# Design review of a minibinder against a Micrococcus terreus TfoX N-terminal domain-containing protein

Target sequence: MTTRADCPDSTGLRPSQAEYLLRTMIAGRTDVAGDVQEKTMFGQRAFMVRGALAVTIGTDGLLVRVDPDRSALLQGRPGAEPARMGQKSMGPSWIRVDTAVLDAEALADWLSEAIDYNDLLTLP

Starting binder, 84 residues: MSIEELVRRLERRGRPSRREYRALKRLLAEVPPLRFLPDIMESIERGEEKYDPAEENWVLFMLVVMLEDLERRERRVRRRRRRR

The two are predicted to dock like this:
């Protein structure tokens, strides 16, 4: 019998580690660093880029806003699943990722997907 | 009521009143990125879906964040039209 508690990857990120890395990675990206706003409520943190939500992080993991045309491909990544709010799907742009199966490189890849889509939403 | 004022109220209270929920549902029905939220809010109000407090707080958090997202999008659209 296998469960999440039996996950083999002990090098994965906890949500607080993912939050720290996200902030650090975003601060190091000169293409967006001057246009980031953070909003924190109820133990969840949102990173808004150019006024549009890019990612959130909290105890429930990472929520990533992605290009809907790439969603099926991205949902094949480890720990990824369609995001839900209650029983309702949030639609193809919204992917939930369990940080316990992510390392820093994989987290950076998710951030890049979010920023790529954010560029489509916010740049002329 | 402005989106900024609504956000401040939700941050102070942690949840909207019933009147605020009804106003939010009308507003959100007009905004494509937020269309999924009115159905969820209505289900919670009717007791048809159970959320623990953490899940309800998540819904409110997303509402706050996405309303700000919408307001900023509206500002970008207005700036582009002025340049024309």
């Amino acid at each position: 019998m296998t469960t999440r508690a039996d996950c083999p990857d002990s090098t994965g990120l906890r949500p607080s580690q993912a939050e720290y890395l996200l902030r650090t990675m975003i601060a190091g990206r000169t293409d967006v660093a001057g246009d980031v706003q953070e909003k924190t409520m109820f133990g969840q943190r949102a990173f808004m880029v150019r006024g549009a939500l890019a990612v959130t992080i909290g105890t429930d993991g990472l929520l990533v806003r992605v290009d809907p045309d790439r969603s099926a491909l991205l949902q094949g990544r480890p720990g990824a699943e369609p995001a839900r709010m209650g029983q309702k799907s949030m639609g193809p742009s919204w992917i939930r990722v369990d940080t316990a199966v992510l390392d820093a490189e994989a987290l950076a890849d998710w951030l890049s997907e979010a920023i790529d889509y954010n560029d489509l939403l916010t740049l002329p | 009521m402005s989106i900024e004022e609504l956000v401040r109220r939700l941050e102070r209270r942690g949840r909207p009143s019933r009147r605020e929920y009804r106003a939010l549902k009308r507003l959100l029905a007009e905004v494509p990125p937020l269309r999924f939220l009115p159905d969820i809010m209505e289900s919670i109000e009717r007791g048809e879906e159970k959320y623990d407090p953490a899940e309800e707080n998540w819904v409110l958090f997303m509402l706050v964040v996405m309303l700000e997202d919408l307001e900023r999008r509206e500002r970008r659209v207005r700036r582009r039209r002025r340049r024309r």

The site on this TfoX domain protein comprised a strand surface, including Met41, Ala46, Leu53 and Trp94, and loops carrying Phe42, Met85 and Met90. The binder's fourth helix lay across the strands, while its third helix met the loop around target Met85. Binder Glu11 and Glu68 formed salt bridges with target Lys39, and binder Asp69 paired with target Arg65.

All structures and shifts in binding described here were computed, not measured. Each round altered the best design so far, called the incumbent.

Round 1. The sequence containing N57I+F61V was predicted to bind far more loosely than the starting design, which remained the incumbent. On the fourth helix, Asn57 had rested against target Phe42, and Phe61 against target Met41, Gln44, Arg45, Ala46 and Thr56. The variant could not be placed reliably on the target. Valine may have been too small to fill the ring's space, but neither change was tested alone.

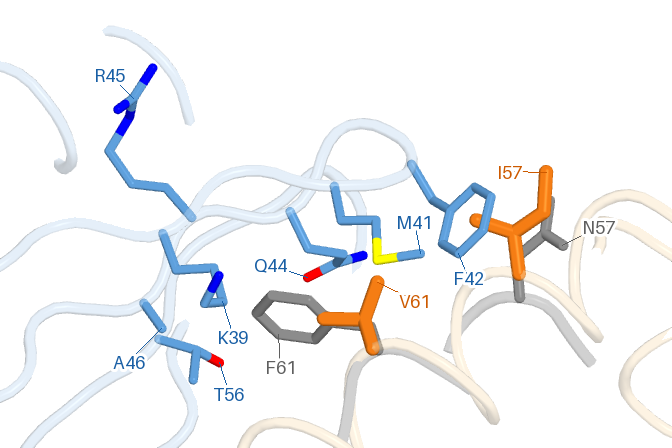
F61V and N57I laid onto the earlier pose, with old side chains in gray, new ones in orange and target residues, including Met41, Phe42 and Ala46, in blue. Each close-up shows one of several predicted models, with close polar atoms joined by dashes; the text goes by what most predictions agree on, which may be fewer bonds.

Round 2. Predicted affinity after R72Y improved, and the variant became the incumbent. Arg72, on the fourth helix, had touched target Gly51, whereas tyrosine also lay against target Arg50. An aromatic ring plausibly suited this loop better than a positive charge beside another arginine. Elsewhere, binder Arg13 and Leu60 gained contact with target Phe42.

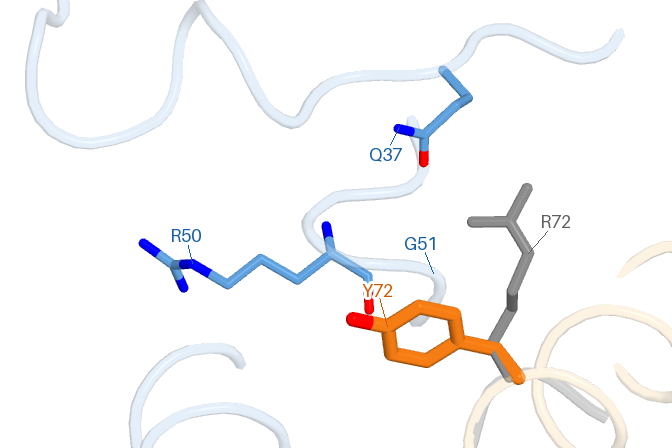
R72Y with target Gln37, Arg50 and Gly51.

Round 3. In the F36M variant, modelled recognition of the target was poorer than in the incumbent, so Phe36 stayed. This third-helix residue had contacted target Met90, and methionine reached target Met85, Lys88 and Ser89 as well, while binder Arg13 lost target Phe42. The wider reach did not help, perhaps because a flexible chain costs more to hold still than a rigid ring.

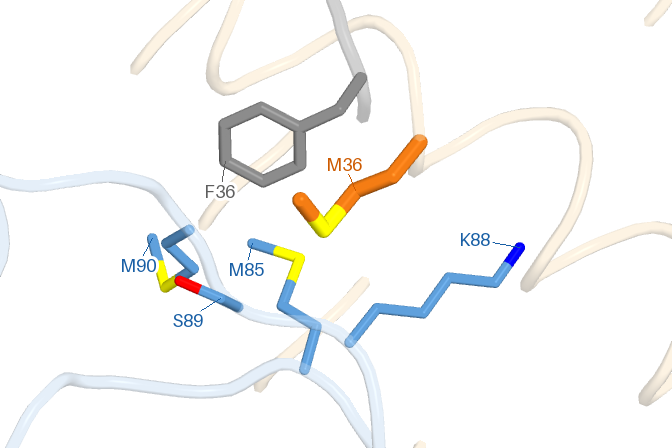
F36M with target Met85, Lys88, Ser89 and Met90.

Round 4. Introduced into the incumbent, E11L+I40L was a large setback for predicted binding and was dropped. Glu11, on the first helix, had paired with target Lys39 and touched target Met41. Ile40, on the third, had leaned on target Met85 and Lys88. No dependable bound arrangement emerged. Leucine could not supply the salt bridge, though the altered branching at position 40 may also have mattered.

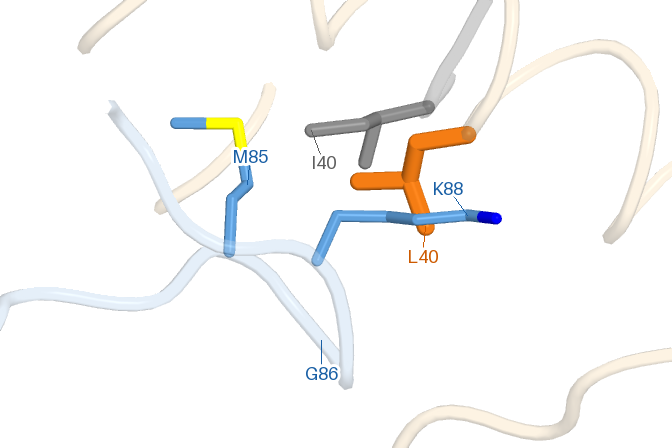
I40L with target Met85, Gly86 and Lys88.

Round 5. For F36Y+F61I, the computed verdict was a severely impaired binder, and the incumbent stood. Binder Phe36 had met target Met90, and binder Phe61 the strands around target Ala46, but the variant's placement was too uncertain to assign contacts. As in round 1, removing the ring at position 61 was a plausible cause, although the added hydroxyl at position 36 could not be excluded.

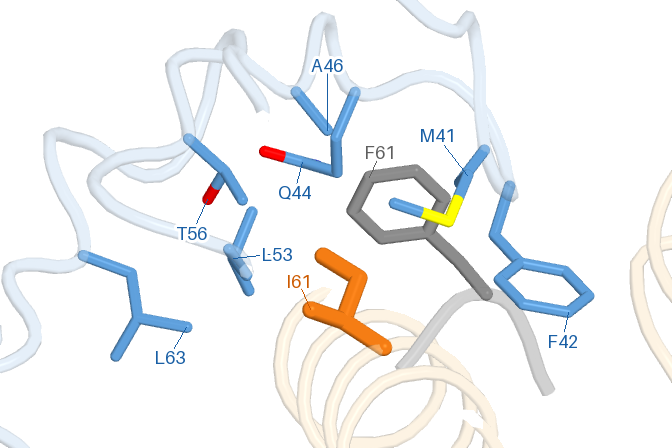
F61I with target Met41, Gln44, Ala46, Thr56 and their neighbours.

Round 6. The sequence containing P33E was predicted to bind more tightly and was carried forward. Pro33, on the third helix, had simply rested on target Trp94. Glutamate formed a salt bridge with target Arg65, a hydrogen bond to target Tyr117 and a backbone hydrogen bond with that tryptophan. The gain probably came from placing an acid among polar partners that proline could not engage.

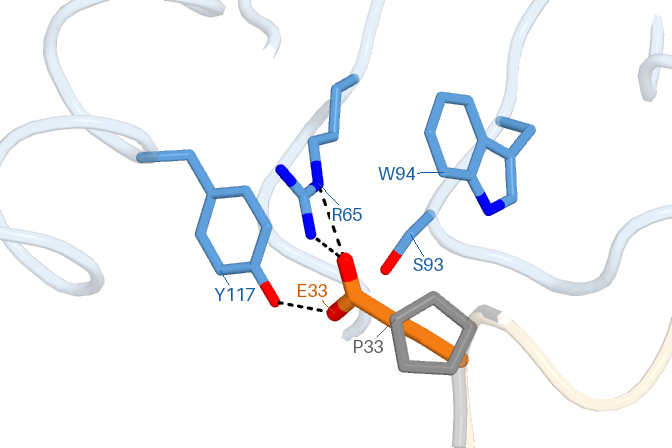
P33E with target Arg65, Ser93, Trp94 and Tyr117.

Round 7. Expected affinity after E68Y was essentially unchanged, and Glu68 was retained. On the fourth helix, tyrosine kept contact with target Lys39 and added target Met48, but the lysine lost its salt bridges to binder positions 68 and 11. New nonpolar contact may have roughly repaid the lost charge pairing.

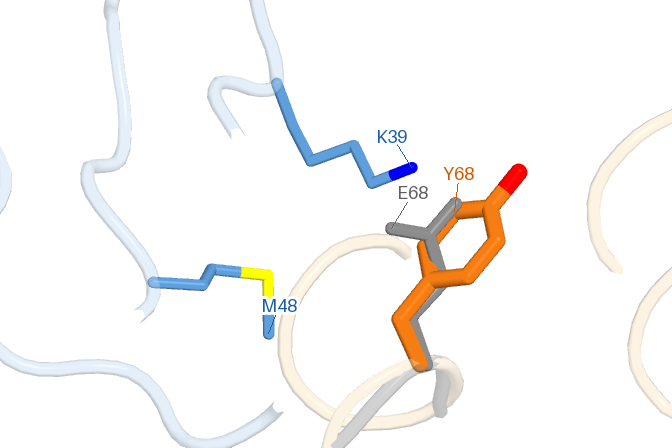
E68Y with target Lys39 and Met48.

Round 8. In the E11S+D69N variant, predicted recognition was poorer than in the incumbent, and neither change was kept. Binder Ser11 made a hydrogen bond to target Lys39 in place of the salt bridge. Asn69, on the fourth helix, kept the hydrogen bond to the backbone of target Leu53 and added one to target Gly51, but lost the bridge to target Arg65. Neutral hydrogen bonds seemed a poor exchange for charge pairs, though the cost could not be divided between the changes.

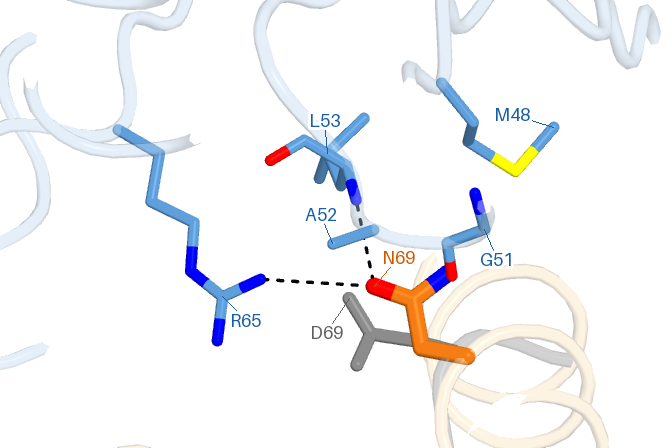
D69N with target Gly51, Ala52, Leu53 and Arg65.

Round 9. Introduced together, F36I+N57I was a major setback for modelled binding and was discarded. Binder Phe36 had nestled against target Met85, Met90 and Trp94, whereas isoleucine only grazed target Ser89 and Met90. Binder position 57 still contacted target Phe42, and binder Glu11 lost its salt bridge. Loss of aromatic packing offered a likely explanation, without clearing N57I.

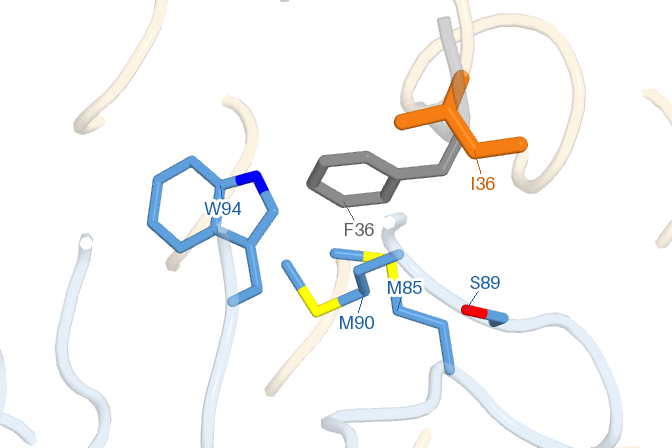
F36I with target Met85, Ser89, Met90 and Trp94.

Round 10. The predicted verdict on F61Y+R80M was a greatly impaired binder, leaving the incumbent in place. Binder Tyr61 made hydrogen bonds to the target backbone at Lys39 and Ala46 but gave up phenylalanine's contacts with target Arg45 and Thr56. Further along the fourth helix, Arg80 had only brushed the target's C-terminus, and methionine found no lasting partner. The hydroxyl may have shifted a closely fitted ring, although its effect was not isolated.

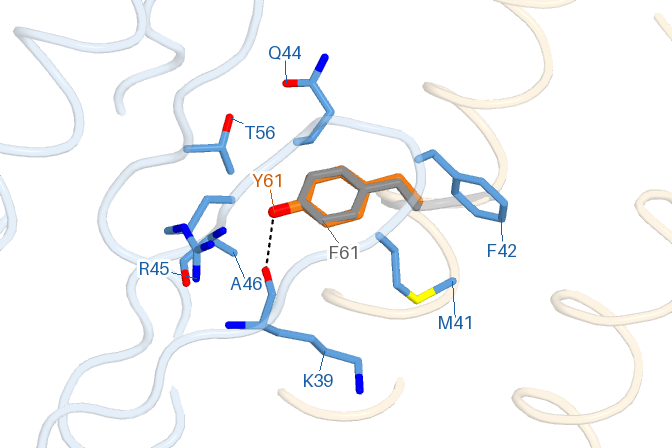
F61Y with target Lys39, Met41, Arg45, Ala46 and Thr56.

Round 11. The sequence containing D69T was predicted to bind more loosely and was set aside. Threonine touched target Gly51 and Ala52 but lacked aspartate's salt bridge to target Arg65 and its hydrogen bond to the backbone of target Leu53. This single change suggested that those polar interactions were worth preserving.

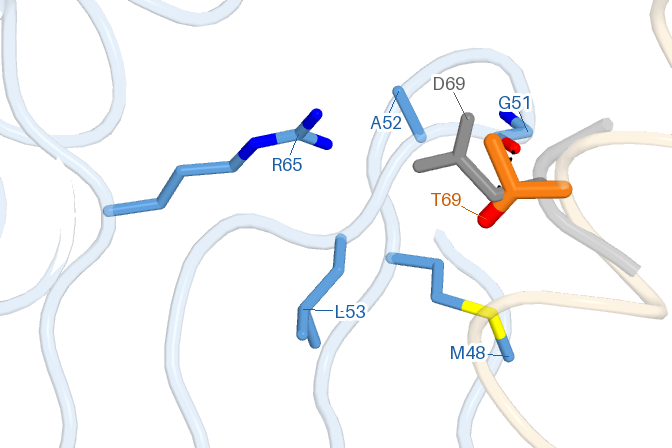
D69T with target Gly51, Ala52, Leu53 and Arg65.

Round 12. Computed affinity after D69E was about the same, so the incumbent stayed. Glutamate reproduced aspartate's contacts with target Ala52, Leu53 and Arg65. Nearby, binder Met62 gained target Leu53, while binder Arg76 lost target Arg50 and Thr122. The position apparently tolerated a longer side chain that preserved the carboxylate.

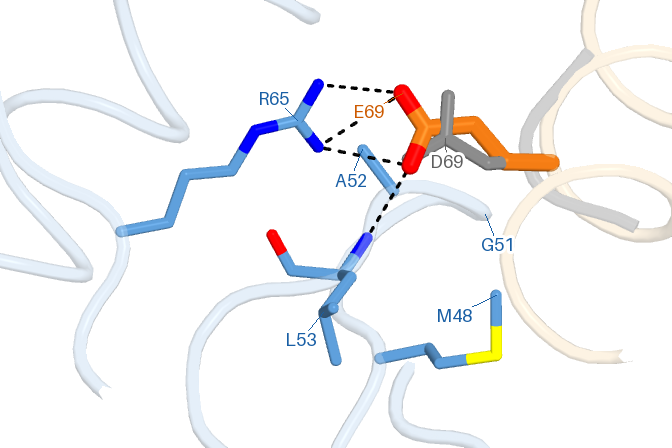
D69E with target Gly51, Ala52, Leu53 and Arg65.

Round 13. In the I40V+D69E variant, predicted recognition improved over the incumbent, and both changes were adopted. Binder Val40 touched target Met85 and Lys88 as isoleucine had, and binder Glu69 kept aspartate's partners. Because D69E alone had been neutral, the smaller residue at position 40 appeared to make the difference, alone or together with glutamate. The local contacts did not explain why, although binder Tyr72 gained a hydrogen bond to target Asp35.

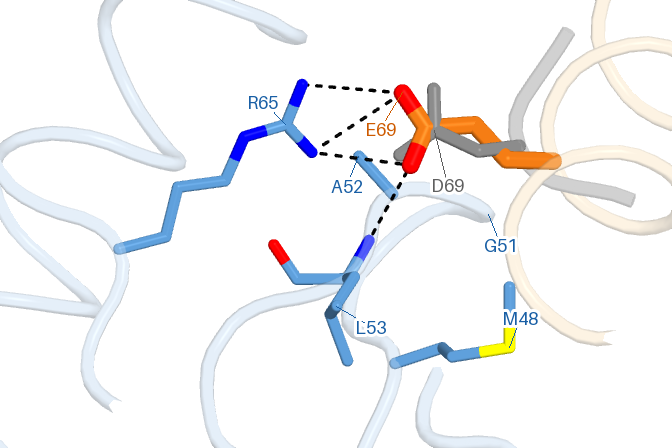
D69E with target Met48, Ala52, Leu53 and Arg65.

Round 14. Introduced into that design, S43D+Y51F was an improvement for predicted binding and gave the new incumbent. Ser43, on the third helix, had scarcely reached target Lys88, whereas aspartate formed a salt bridge with it. In the following binder loop, Tyr51 had no persistent contact in the incumbent, and phenylalanine settled against target Gly86. Either the charge pair or the less polar ring could have supplied the gain.

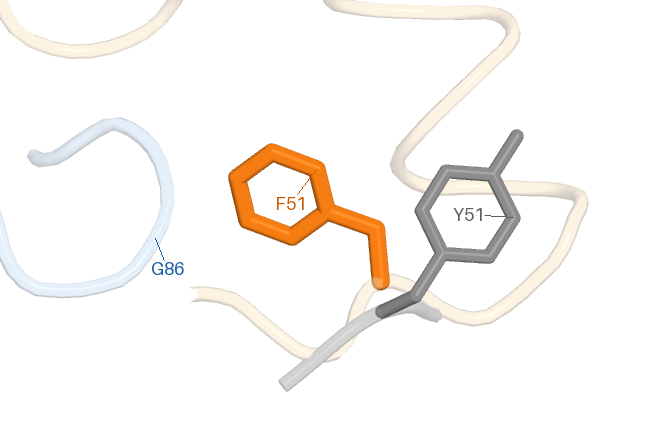
Y51F with target Gly86.

Round 15. For E11F+E69M, the modelled verdict was a much weaker binder, and both acids were retained. Binder Phe11 lost the bridge to target Lys39 and made no stable contact instead. Binder Met69 lay against target Ala52 and Leu53 without the backbone hydrogen bond or the bridge to target Arg65. Hydrophobic bulk seemed unable to replace the combined polar interactions.

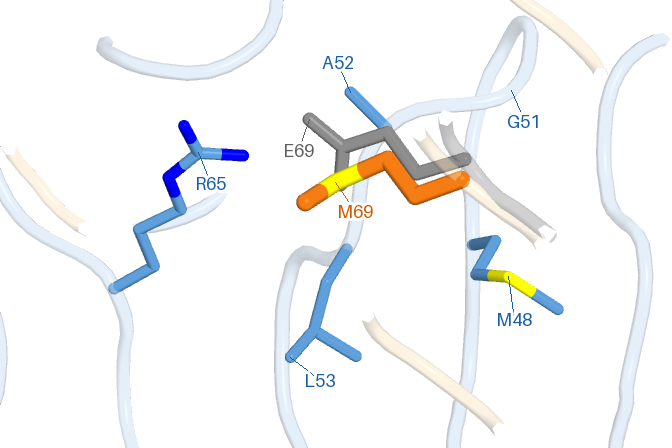
E69M with target Gly51, Ala52, Leu53 and Arg65.

Round 16. The sequence containing L10K was predicted to bind far more loosely and was rejected. Both leucine and lysine at this first-helix position only skimmed target Met41, so direct contact did not explain the drop. Binder Arg13, Glu49 and Leu60 lost contact with target Phe42, Gly86 and Met41, respectively. A charge here may have disturbed the packing of the binder's own helices.

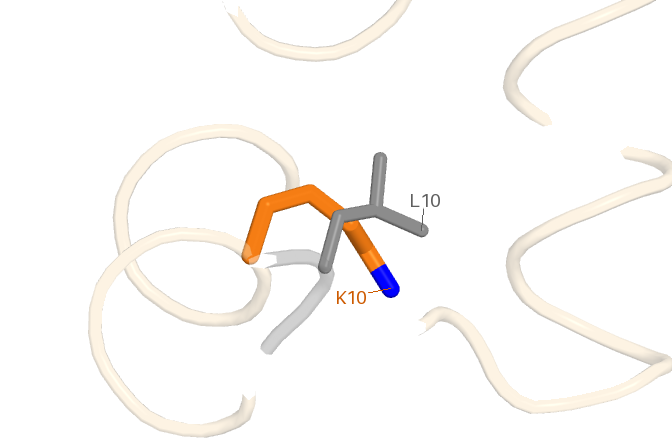
L10K, with the old binder laid onto the new pose and no target residue near enough to draw.

Round 17. Predicted affinity after E11R+E68Y was sharply reduced, and the incumbent held. Binder Arg11 reached target Met41 and the backbone of target Thr40, and binder Tyr68 touched target Lys39 and Met48, but neither formed the original salt bridge. Since E68Y had been neutral in an earlier incumbent, suspicion fell on placing arginine near the target's lysine, or on removing both acids at once.

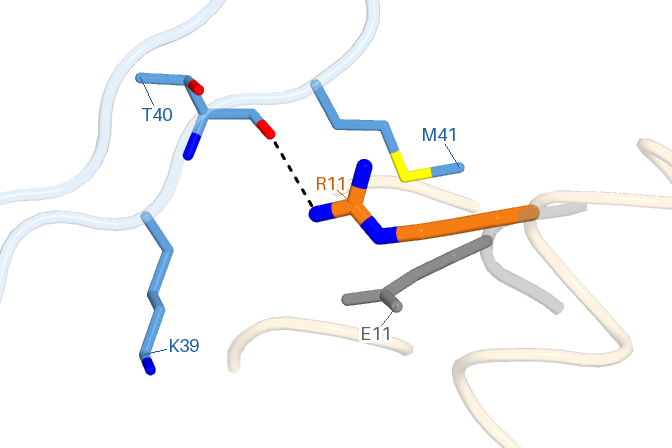
E11R with target Lys39, Thr40 and Met41.

Round 18. In the L10I+N57K variant, computed recognition was far poorer than in the incumbent, and neither change was kept. Binder Ile10 remained marginal to target Met41, and binder Lys57 contacted target Phe42 as asparagine had. The same surrounding contacts disappeared as in round 16, hinting that leucine's shape supported this edge of the interface, though N57K may have contributed.

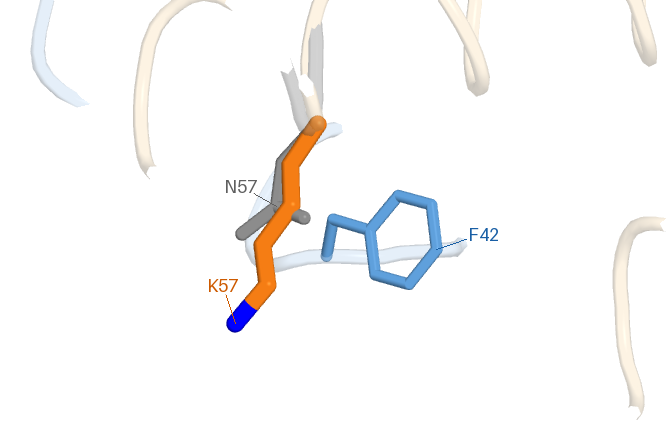
N57K with target Phe42.

The best design came from round 14 and carried P33E+I40V+S43D+Y51F+D69E+R72Y. It was predicted to bind far better than the starting design, with a confidently modelled interface.

Final sequence: MSIEELVRRLERRGRPSRREYRALKRLLAEVPELRFLPDVMEDIERGEEKFDPAEENWVLFMLVVMLEELEYRERRVRRRRRRR

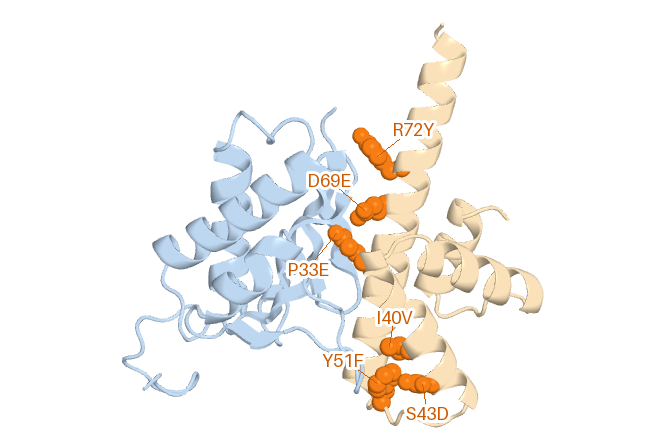
The final complex, with the target in pale blue, the binder in pale orange and side chains differing from the start as orange spheres.

Overall, the predictions favored a hydrophobic centre bordered by acids. Binder Phe61 covered the strands around target Met41 and Ala46, and binder Phe36 met target Met85, Met90 and Trp94. Binder Trp58, Met62, Val65 and Met66 filled out this surface but were never varied. At the border, the favored arrangement set binder Glu11 and Glu68 against target Lys39, and binder Glu33 and either acid at position 69 against target Arg65. Tyrosine was tolerated at binder position 68 and preferred to arginine at 72. Binder Val40 was favored alongside Glu69, and Asp43 and Phe51 as a pair.

The predictions disfavored methionine at binder position 36, threonine at 69 and lysine at 10, even though Leu10 hardly met the target. Every variant that replaced binder Glu11, Asn57 or Phe61 also fared worse, always with a second change present, so keeping those residues was the cautious reading of the models.